The starting design was an antibody Fv set against the strands and neighbouring loops of a PUA-like domain-containing protein, ribosomal RNA small subunit methyltransferase E, from a Pelagibacterales bacterium. Nothing here was measured: every structure and effect is a prediction.

Target: MSNIRLFFEKSLSLNLNSTLDKSQSHYLSKVMRINIGKSFSLFNQSGEWEAKVENIDKGIVEFLVIKKLRSANREKEIWLAFAPIN

Starting design: VH: QVQLVQSGAEVRKPGASVTVSCKTSGYSVTKYNPVWVRQAPGQGLEWMGVIFRGGGDAYFAQKFKGRVTLTRDTSTSTVFMELSSLRSDDTAIYYCARLGKLESGGQKQLRITFWGQGTLVTVSS VL: DIVMTQSPLSLPVTPGEAASISCRSSQSFLQPESKSAVDWYLQKPGQSPQLLIYLLSNRLTGVPHRFSGSGSGTEFTLKISRVEAEDVGVYYCMQSVDDETFGQGTKVEIK

Modelled complex:
């Protein structure tokens, strides 16, 4: 199980086929050395999903959302909105 | 032209296994995600599982975990669904299908866009 | 599992009349998730299912404009503005919010 979790500003849903931005793509492919077919997590204010790397092209990671891991909780949404900044 | 051509009807006894094949043409089997759906006689559709194109591993509906195996053979462009420990309520038409990319508002989502002709599997004593 | 409950299960229609098929989910789908929550399939007699409406309201290429999809929350609807003979068959909704599950189907037939 991968412990890589990335924030994704755009909408997330099952079967979404999209790409990470350059920074997140570099992190996943070069720093963490994730390969095609491996899973990572995407989260935003609406929940958390498991995604698989479907392709890496010119350093850009293409992914497919394959499973919803959890929905946002009203109580957790409130607490997450006050996350520390440094 | 994209085509999914499935193997012929099968008859099995309870407790046996069956394998349904699905030959793909018009695309590489590694570029799309095969999906299996079944339909018991007079009943609705039931999603079974998917093979992910990137790694070739599969994800199954909970109901079928432990009994279904999905594989692909890239050299023959064929996908296979094996269902084991058959019961009479596994009598159904089994469809291979595939996900295709569809857009709305700049987002791409995968949805079932092509279906095979179906394969009747009958489980009876 | 998210349960999709269709109504009616059987829908006899007079040709040229409008038809409406409802699909109710056991969980509420809110924006933006609701935009990709539901697809609609038609299985004509003796045929494999075919996709009609994807991502809530988009018609697949070649699908007549008399078909439209809409909805949010727990209620999703397929409308046929003027039913024609070739529209007979079983209509299924499918949700793709948490796993994939189909509704039980609505059989449309000419009376």
């Amino acid at each position: 199980m991968s412990n890589i979790r990335l924030f994704f500003e755009k909408s997330l849903s099952l079967n979404l086929n999209s790409t990470l931005d350059k920074s997140q793509s570099h992190y996943l492919s070069k720093v963490m050395r994730i390969n095609i077919g491996k899973s990572f997590s995407l989260f935003n204010q609406s929940g958390e999903w498991e995604a698989k790397v479907e392709n890496i092209d010119k350093g850009i990671v293409e992914f497919l959302v394959i499973k919803k891991l959890r929905s946002a909780n009203r109580e957790k949404e409130i607490w997450l909105a006050f996350a520390p900044i440094n | 032209q994209v085509q999914l051509v499935q193997s012929g009807a099968e008859v099995r006894k309870p407790g046996a296994s069956v394998t349904v094949s699905c030959k793909t043409s018009g695309y590489s089997v590694t570029k799309y995600n095969p999906v299996w759906v079944r339909q018991a006689p007079g009943q609705g559709l039931e999603w079974m599982g998917v093979i992910f194109r990137g790694g070739g591993d599969a994800y199954f509906a909970q109901k079928f975990k432990g009994r279904v195996t999905l594989t692909r053979d890239t050299s023959t462009s064929t996908v296979f669904m094996e269902l084991s420990s058959l019961r009479s309520d596994d009598t159904a038409i089994y469809y291979c299908a595939r996900l295709g990319k569809l857009e709305s508002g700049g987002q791409k989502q995968l949805r079932i866009t092509f279906w095979g002709q179906g394969t009747l599997v009958t489980v009876s004593s | 599992d998210i349960v999709m409950t269709q109504s009616p299960l059987s829908l006899p229609v007079t040709p040229g009349e409008a038809a409406s098929i409802s699909c109710r989910s056991s969980q509420s789908f809110l924006q933006p998730e609701s935009k990709s929550a539901v697809d609609w399939y038609l299985q004509k007699p003796g045929q494999s299912p075919q996709l009609l409406i994807y991502l809530l309201s988009n018609r697949l290429t070649g699908v007549p404009h008399r078909f439209s999809g809409s909805g949010s929350g727990t209620e999703f609807t397929l409308k046929i503005s003027r039913v024609e003979a070739e529209d007979v068959g079983v209509y299924y909704c499918m949700q793709s919010v948490d796993d994939e599950t189909f509704g039980q189907g609505t059989k449309v037939e000419i009376k």

Numbering is sequential along each chain; H: and L: mark the antibody's heavy and light chains, and unprefixed residues are the target's. CDR-H3 ran alongside Asn15 to Asn17, joined by backbone hydrogen bonds. CDR-H2 covered Leu64 and Ile66 and met the surrounding charges, while the light chain reached Ser11 to Asn15 and Lys68. Each mutant was built from, and compared with, the best design so far, the incumbent.

## Mutant 1: H:Gly54 and L:Glu33

The substitutions were H:glycine 54 to tyrosine and L:glutamate 33 to leucine. The glycine had grazed Ile36, Gly37 and Glu54; the glutamate had formed a salt bridge with Lys68. The pair was predicted to diminish binding. Tyrosine rested against Ile36 and Glu54, but the Lys68 bridge vanished, as did the one from H:Arg53 to Glu62. The added packing apparently could not cover the losses.

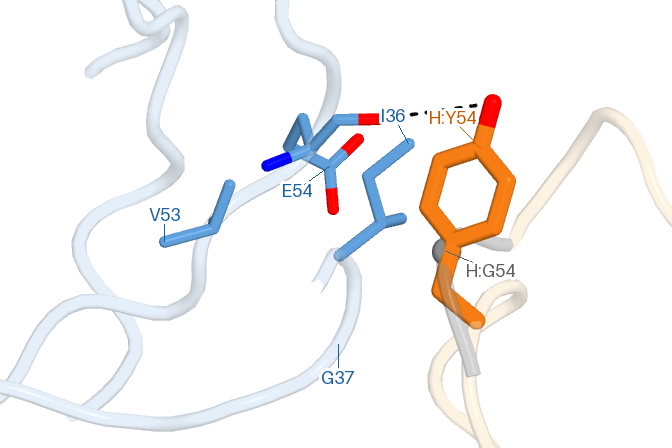
H:glycine 54 to tyrosine near Ile36, Gly37 and Glu54, with the old side chain gray, the new one orange and target residues blue. In every panel, a dashed line is a polar contact in that particular model; the text follows the consensus of the predictions, so the two can differ.

## Mutant 2: H:Leu110 and L:Ser96

H:leucine 110 to glycine came with L:serine 96 to histidine. The leucine had lain against Asn17 and Leu64, its backbone bonded to Asn15's, while the serine brushed Leu14 and Asn15. Predicted binding diminished. Glycine kept the backbone bond and histidine added one to Leu14, so the missing leucine side chain was a plausible cause.

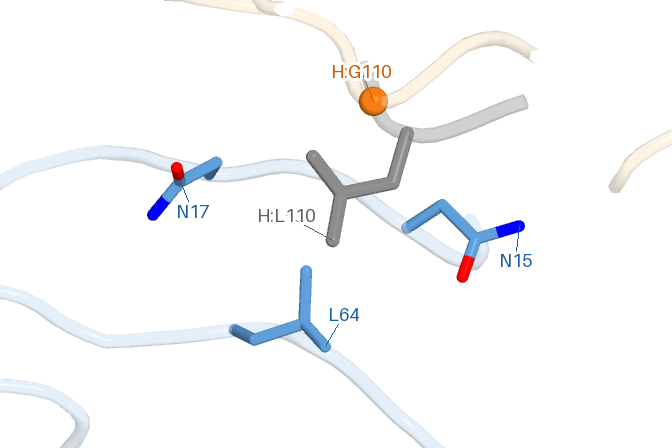
H:leucine 110 to glycine, with Asn15, Asn17 and Leu64.

## Mutant 3: H:Arg53 and H:Leu110

H:arginine 53 to tyrosine replaced a salt-bridge partner of Glu54 and Glu62, and H:leucine 110 to phenylalanine replaced the side chain touching Asn17 and Leu64. Together they were predicted to diminish binding sharply. The complex could not be modelled reliably; lost charge, added bulk or both may have been responsible.

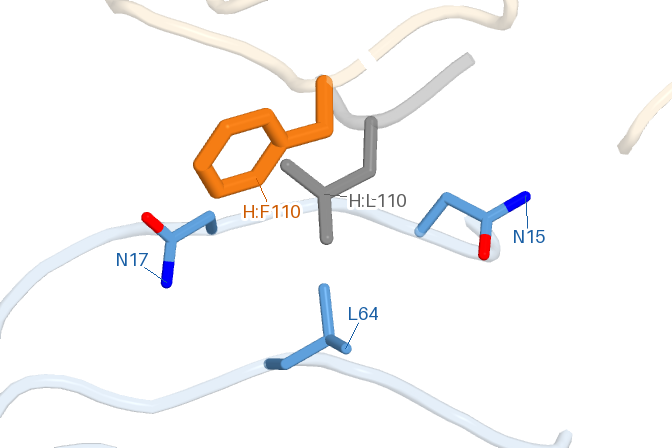
H:leucine 110 to phenylalanine beside Asn15, Asn17 and Leu64.

## Mutant 4: H:Gln109 and L:Val97

This mutant combined H:glutamine 109 to asparagine with L:valine 97 to lysine. The glutamine had leaned on Leu16 and hydrogen-bonded to its backbone and to Ser13; the valine skimmed Leu14 and Lys68. The prediction was diminished binding. Asparagine touched Asn15 instead, perhaps too short to reach Leu16, and lysine found no lasting partner.

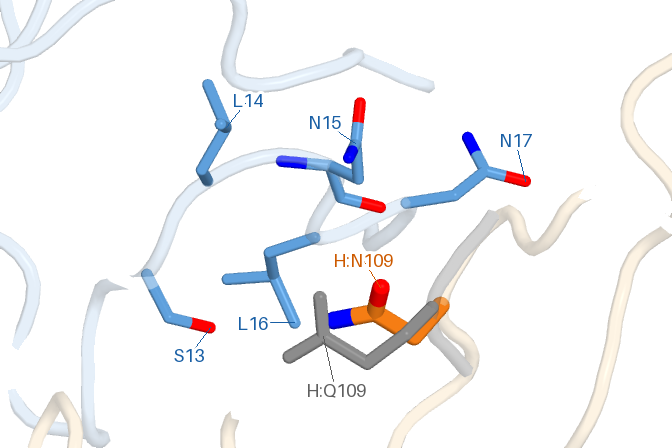
H:glutamine 109 to asparagine along Ser13 to Asn17.

## Mutant 5: H:Leu110 and L:Ser96

Next came H:leucine 110 to tyrosine, at the contact with Asn17 and Leu64, and L:serine 96 to glycine, on the fringe of Leu14 and Asn15. A steep fall in binding was predicted. Again no trustworthy arrangement emerged, hinting that an aromatic ring fitted poorly at H:110.

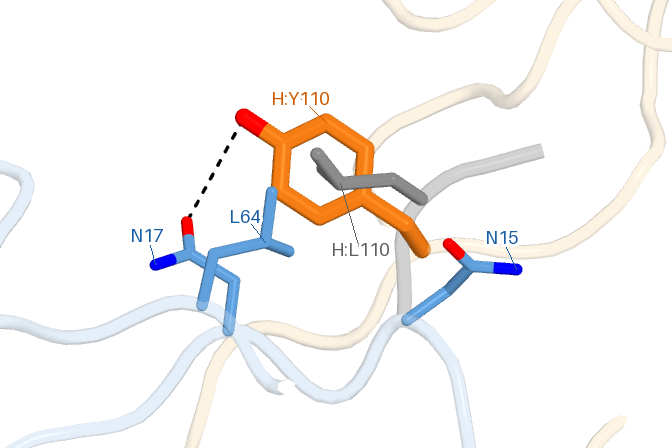
H:leucine 110 to tyrosine, with Asn15, Asn17 and Leu64.

## Mutant 6: H:Arg53 and L:Val97

H:arginine 53 to leucine altered the partner of Glu54 and Glu62, and L:valine 97 to leucine enlarged a residue just reaching Leu14 and Lys68. These were predicted to diminish binding greatly. The binder's placement became uncertain, possibly because leucine offered nothing to the acidic patch.

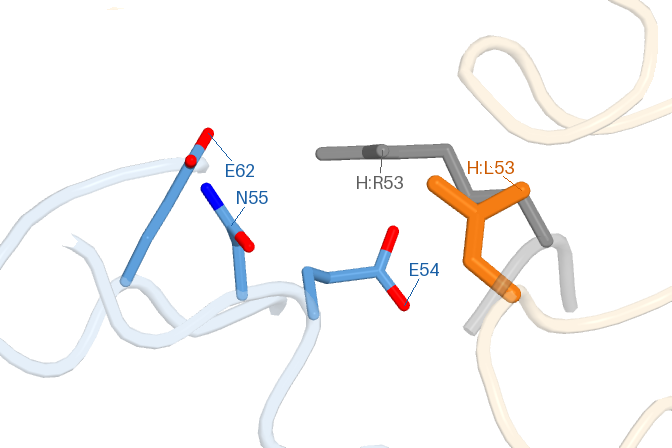
H:arginine 53 to leucine near Glu54, Asn55 and Glu62.

## Mutant 7: H:Leu110 and L:Glu33

H:leucine 110 to methionine, facing Asn17 and Leu64, was paired with L:glutamate 33 to leucine, at the Lys68 salt bridge. Computed binding dropped heavily. Methionine reproduced the old contacts, and L:Leu33 settled against Ser13. The lost bridge may have contributed, but the contacts did not explain so large a fall.

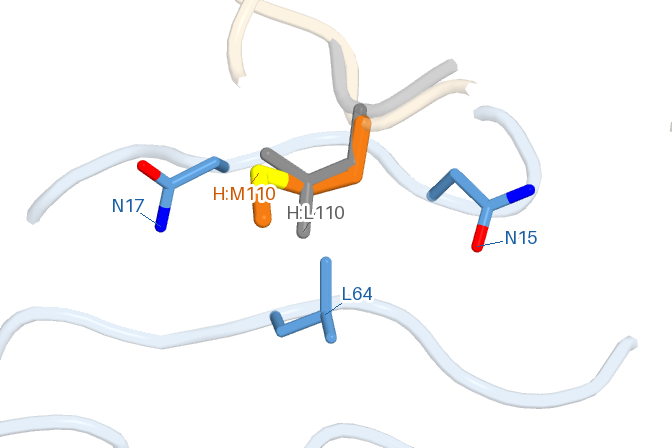
H:leucine 110 to methionine beside Asn15, Asn17 and Leu64.

## Mutant 8: H:Phe52 and H:Lys101

The substitutions were H:phenylalanine 52 to leucine and H:lysine 101 to arginine. The ring had spanned Lys52, Leu64 and Ile66, and the lysine had engaged Asn17 and Glu62. This mutant was predicted to diminish binding. Leucine reached only Lys52, while arginine held Asn17 but let go of Glu62. Keeping each side chain's chemical class was apparently not enough.

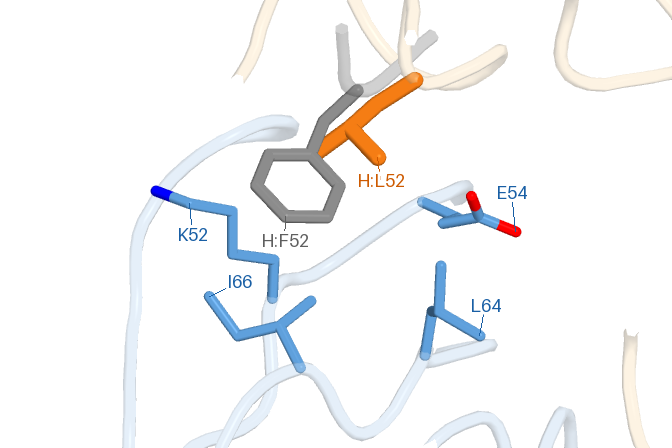
H:phenylalanine 52 to leucine, with Lys52, Glu54, Leu64 and Ile66.

## Mutant 9: H:Gln107 and L:Pro32

H:glutamine 107 to glutamate and L:proline 32 to glutamate changed residues resting on Leu16 and Ser11, respectively. Predicted binding was essentially unchanged. H:Glu107, shaped much like glutamine, stayed against Leu16, and L:Glu32 only brushed Ser11 and Ser46. The incumbent stood.

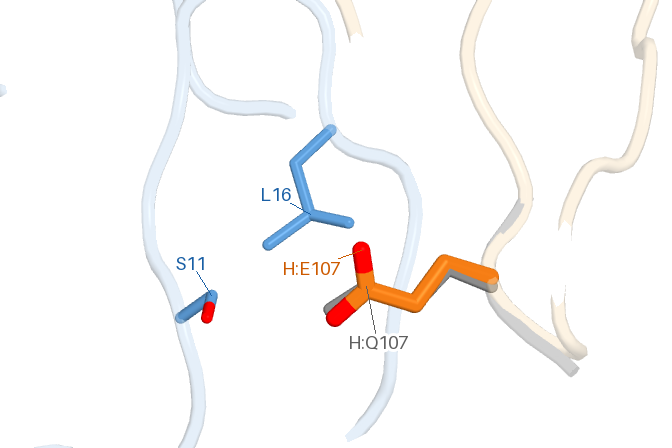
H:glutamine 107 to glutamate near Ser11 and Leu16.

## Mutant 10: H:Lys108 and L:Pro32

H:lysine 108 to asparagine, whose position was bonded backbone to backbone with Asn17, accompanied L:proline 32 to glutamate, beside Ser11. The pair was predicted to boost binding, and both entered the incumbent. Asparagine preserved the backbone bond, while glutamate had no stable contact. The contacts left the gain unexplained, though less positive charge might suit this lysine-rich target.

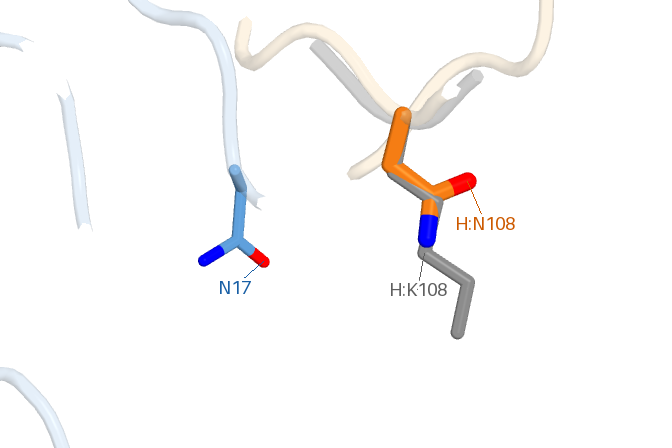
H:lysine 108 to asparagine beside Asn17.

## Mutant 11: H:Leu110 and L:Ser36

H:leucine 110 to isoleucine reshaped the side chain against Asn17 and Leu64, and L:serine 36 to glutamate replaced one now only grazing Ser13. Binding was predicted to diminish severely. Isoleucine kept the contacts and also leaned on Asn15, but H:Gln109 lost hold of Leu16, and glutamate went unpartnered. Branching close to the backbone may have disturbed CDR-H3.

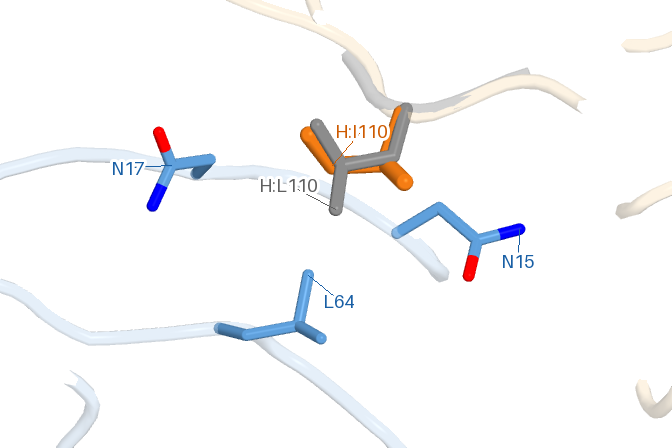
H:leucine 110 to isoleucine, with Asn15, Asn17 and Leu64.

## Mutant 12: H:Phe52 and L:Val97

Here H:phenylalanine 52 to aspartate, over Lys52, Leu64 and Ile66, joined L:valine 97 to aspartate, at the edge of Leu14 and Lys68. The predicted loss of binding was large. H:Asp52 gave up the hydrophobic contact and sat near Glu54, probably repelling it. L:Asp97 bridged to Lys68, but L:Glu33 lost its own bridge there.

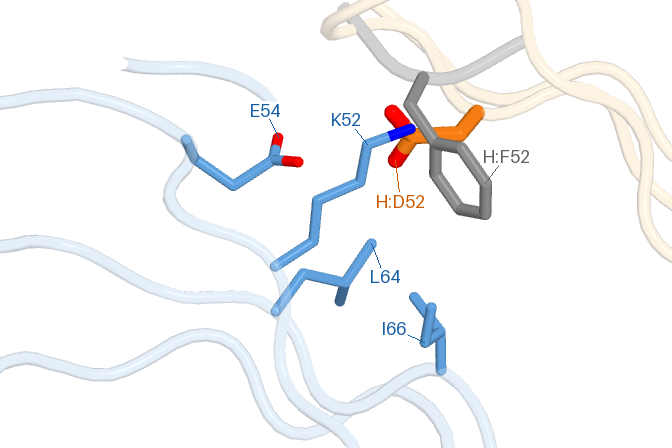
H:phenylalanine 52 to aspartate among Lys52, Glu54, Leu64 and Ile66.

## Mutant 13: H:Gln107 and L:Ser96

H:glutamine 107 to histidine came with L:serine 96 to phenylalanine. In the incumbent, the glutamine lay against Lys10 and Leu16, and the serine skimmed Leu14 and Asn15. These were predicted to diminish binding. Histidine made no lasting contact and phenylalanine added none. H:Lys101 also released Asn17 and Glu62, suggesting a wider shift in CDR-H3.

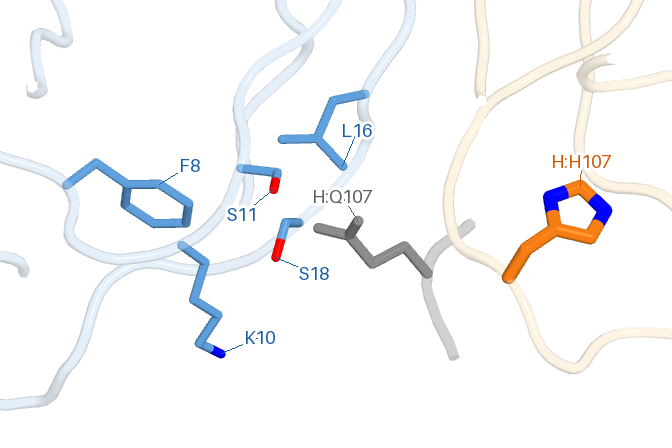
H:glutamine 107 to histidine near Lys10, Ser11 and Leu16.

## Mutant 14: H:Arg53 and L:Asp99

H:arginine 53 to proline, opposite Glu54 and Glu62, was combined with L:aspartate 99 to glycine, marginally in touch with Leu14. Modelled binding diminished. Proline still rested on Glu54, and glycine stayed peripheral, leaving the lost salt bridges as the likelier cause.

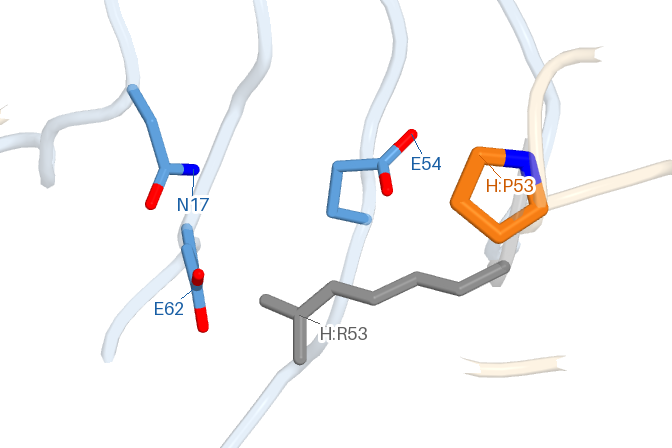
H:arginine 53 to proline, with Asn17, Glu54 and Glu62.

## Mutant 15: H:Gln107 and L:Ser36

H:glutamine 107 to arginine changed the neighbour of Lys10 and Leu16, and L:serine 36 to aspartate changed a faint contact with Ser13. The mutant was predicted to diminish binding. Yet arginine kept Leu16 and hydrogen-bonded to Ser11 and Ser13, and aspartate also bonded to Ser13. Perhaps these bonds did not repay the cost of pulling charged groups away from water.

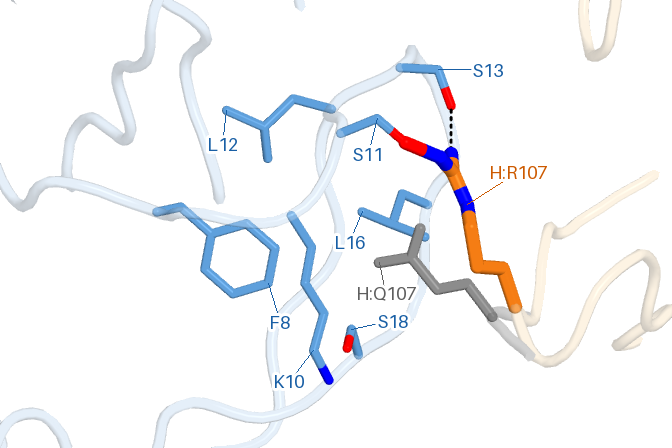
H:glutamine 107 to arginine near Lys10, Ser11, Ser13 and Leu16.

## Mutant 16: H:Gly54 and H:Gln109

The substitutions were H:glycine 54 to valine and H:glutamine 109 to leucine. The glycine had skirted Ile36, Gly37 and Glu54; the glutamine had rested on Leu16, bonding to its backbone and to Ser13. A boost in binding was predicted, and both were carried forward. Valine nestled against Ile36 and Glu54, leucine lay on Leu16, and L:Glu32 now bonded to Ser11. Hydrophobic burial plausibly outweighed losing the glutamine's bonds and the bridge from H:Arg53 to Glu62, though neither substitution could be credited alone.

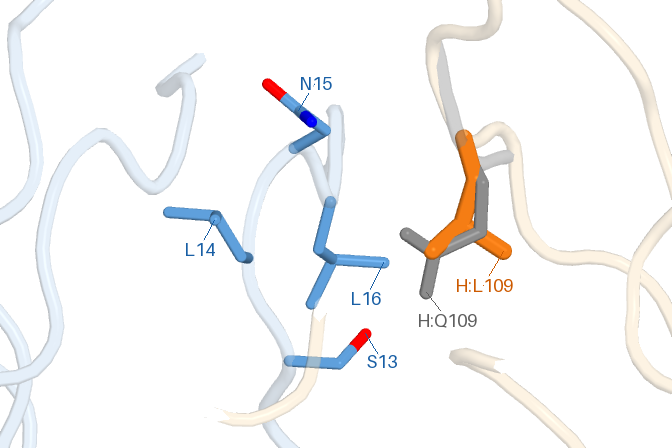
H:glutamine 109 to leucine along Ser13 to Leu16.

## Mutant 17: H:Arg53 and H:Asp57

H:arginine 53 to proline and H:aspartate 57 to serine replaced the salt-bridge partners of Glu54 and Lys52, respectively. They were predicted to diminish binding. Each new residue merely grazed the old partner, suggesting that charge pairing still mattered around CDR-H2.

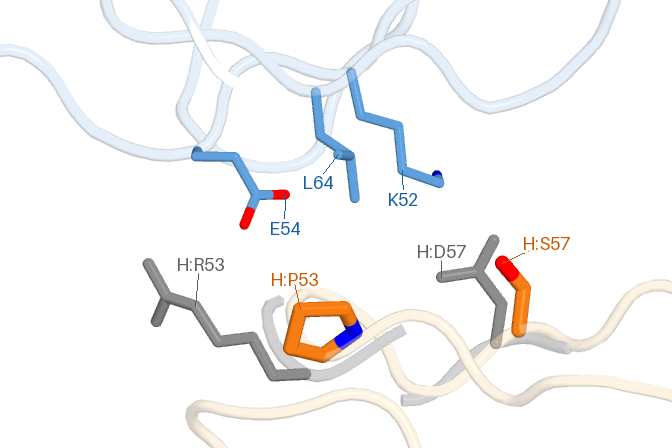
H:arginine 53 to proline and H:aspartate 57 to serine, with Lys52, Glu54 and Leu64.

## Mutant 18: H:Asn33 and L:Ser36

H:asparagine 33 to phenylalanine and L:serine 36 to arginine enlarged residues that had lightly touched Leu64 and Ser13, respectively. Predicted binding held about level, and the incumbent stayed. The ring met Glu54 and Leu64, and arginine bonded to Ser13. However, H:Val54 left Glu54, and Glu62 swapped H:Lys101 for H:Arg53, so gains and losses may have cancelled.

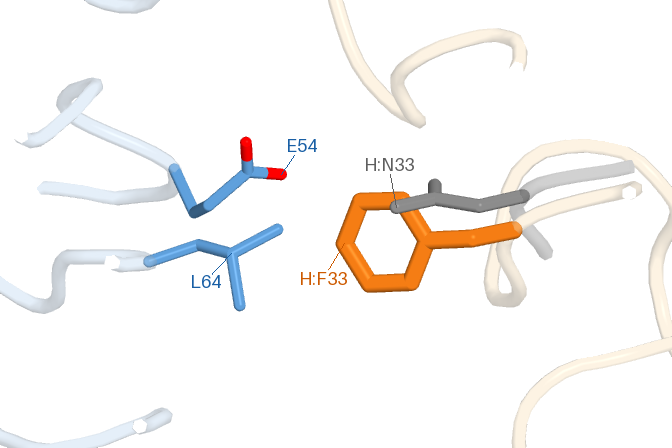
H:asparagine 33 to phenylalanine beside Glu54 and Leu64.

## The final design

Mutant 16 was the best overall, carrying H:Val54, H:Asn108, H:Leu109 and L:Glu32. Its interface was modelled with confidence, and it was predicted to bind far better than the start.

Final design: VH: QVQLVQSGAEVRKPGASVTVSCKTSGYSVTKYNPVWVRQAPGQGLEWMGVIFRVGGDAYFAQKFKGRVTLTRDTSTSTVFMELSSLRSDDTAIYYCARLGKLESGGQNLLRITFWGQGTLVTVSS VL: DIVMTQSPLSLPVTPGEAASISCRSSQSFLQEESKSAVDWYLQKPGQSPQLLIYLLSNRLTGVPHRFSGSGSGTEFTLKISRVEAEDVGVYYCMQSVDDETFGQGTKVEIK

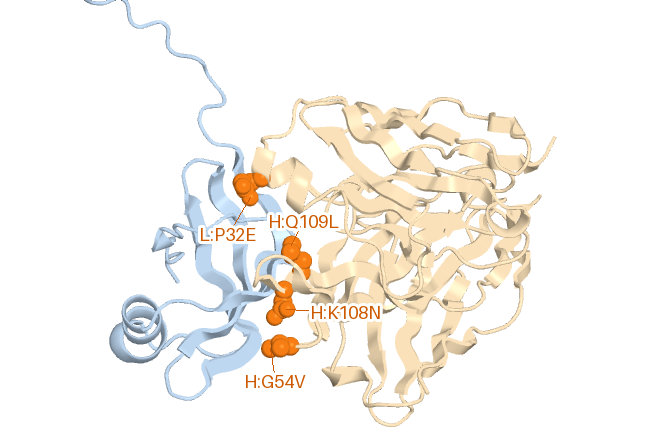
The whole final complex, with the target pale blue, the binder pale orange and side chains that differ from the start as orange spheres.

## What this target wants

The predictions favored a CDR-H3 whose backbone paired with Asn15 and Asn17 through H:110 and H:108, with hydrophobic side chains nearby: leucine at H:110 and phenylalanine at H:52 on Leu64, leucine at H:109 on Leu16, and valine at H:54 on Ile36. Around these they favored matched charges: H:Arg53 with Glu54, H:Asp57 with Lys52, H:Lys101 with Glu62 and L:Glu33 with Lys68. Asparagine at H:108 and glutamate at L:32 were favored as a pair.

Because substitutions always came in pairs, single-position lessons remain inferences. Still, the predictions argued against replacing H:Leu110, even with a close relative, shrinking H:Phe52 or making it acidic, and removing the charge at H:53 or L:33. Extra hydrogen bonds around Ser11 and Ser13 did not by themselves ensure a predicted gain.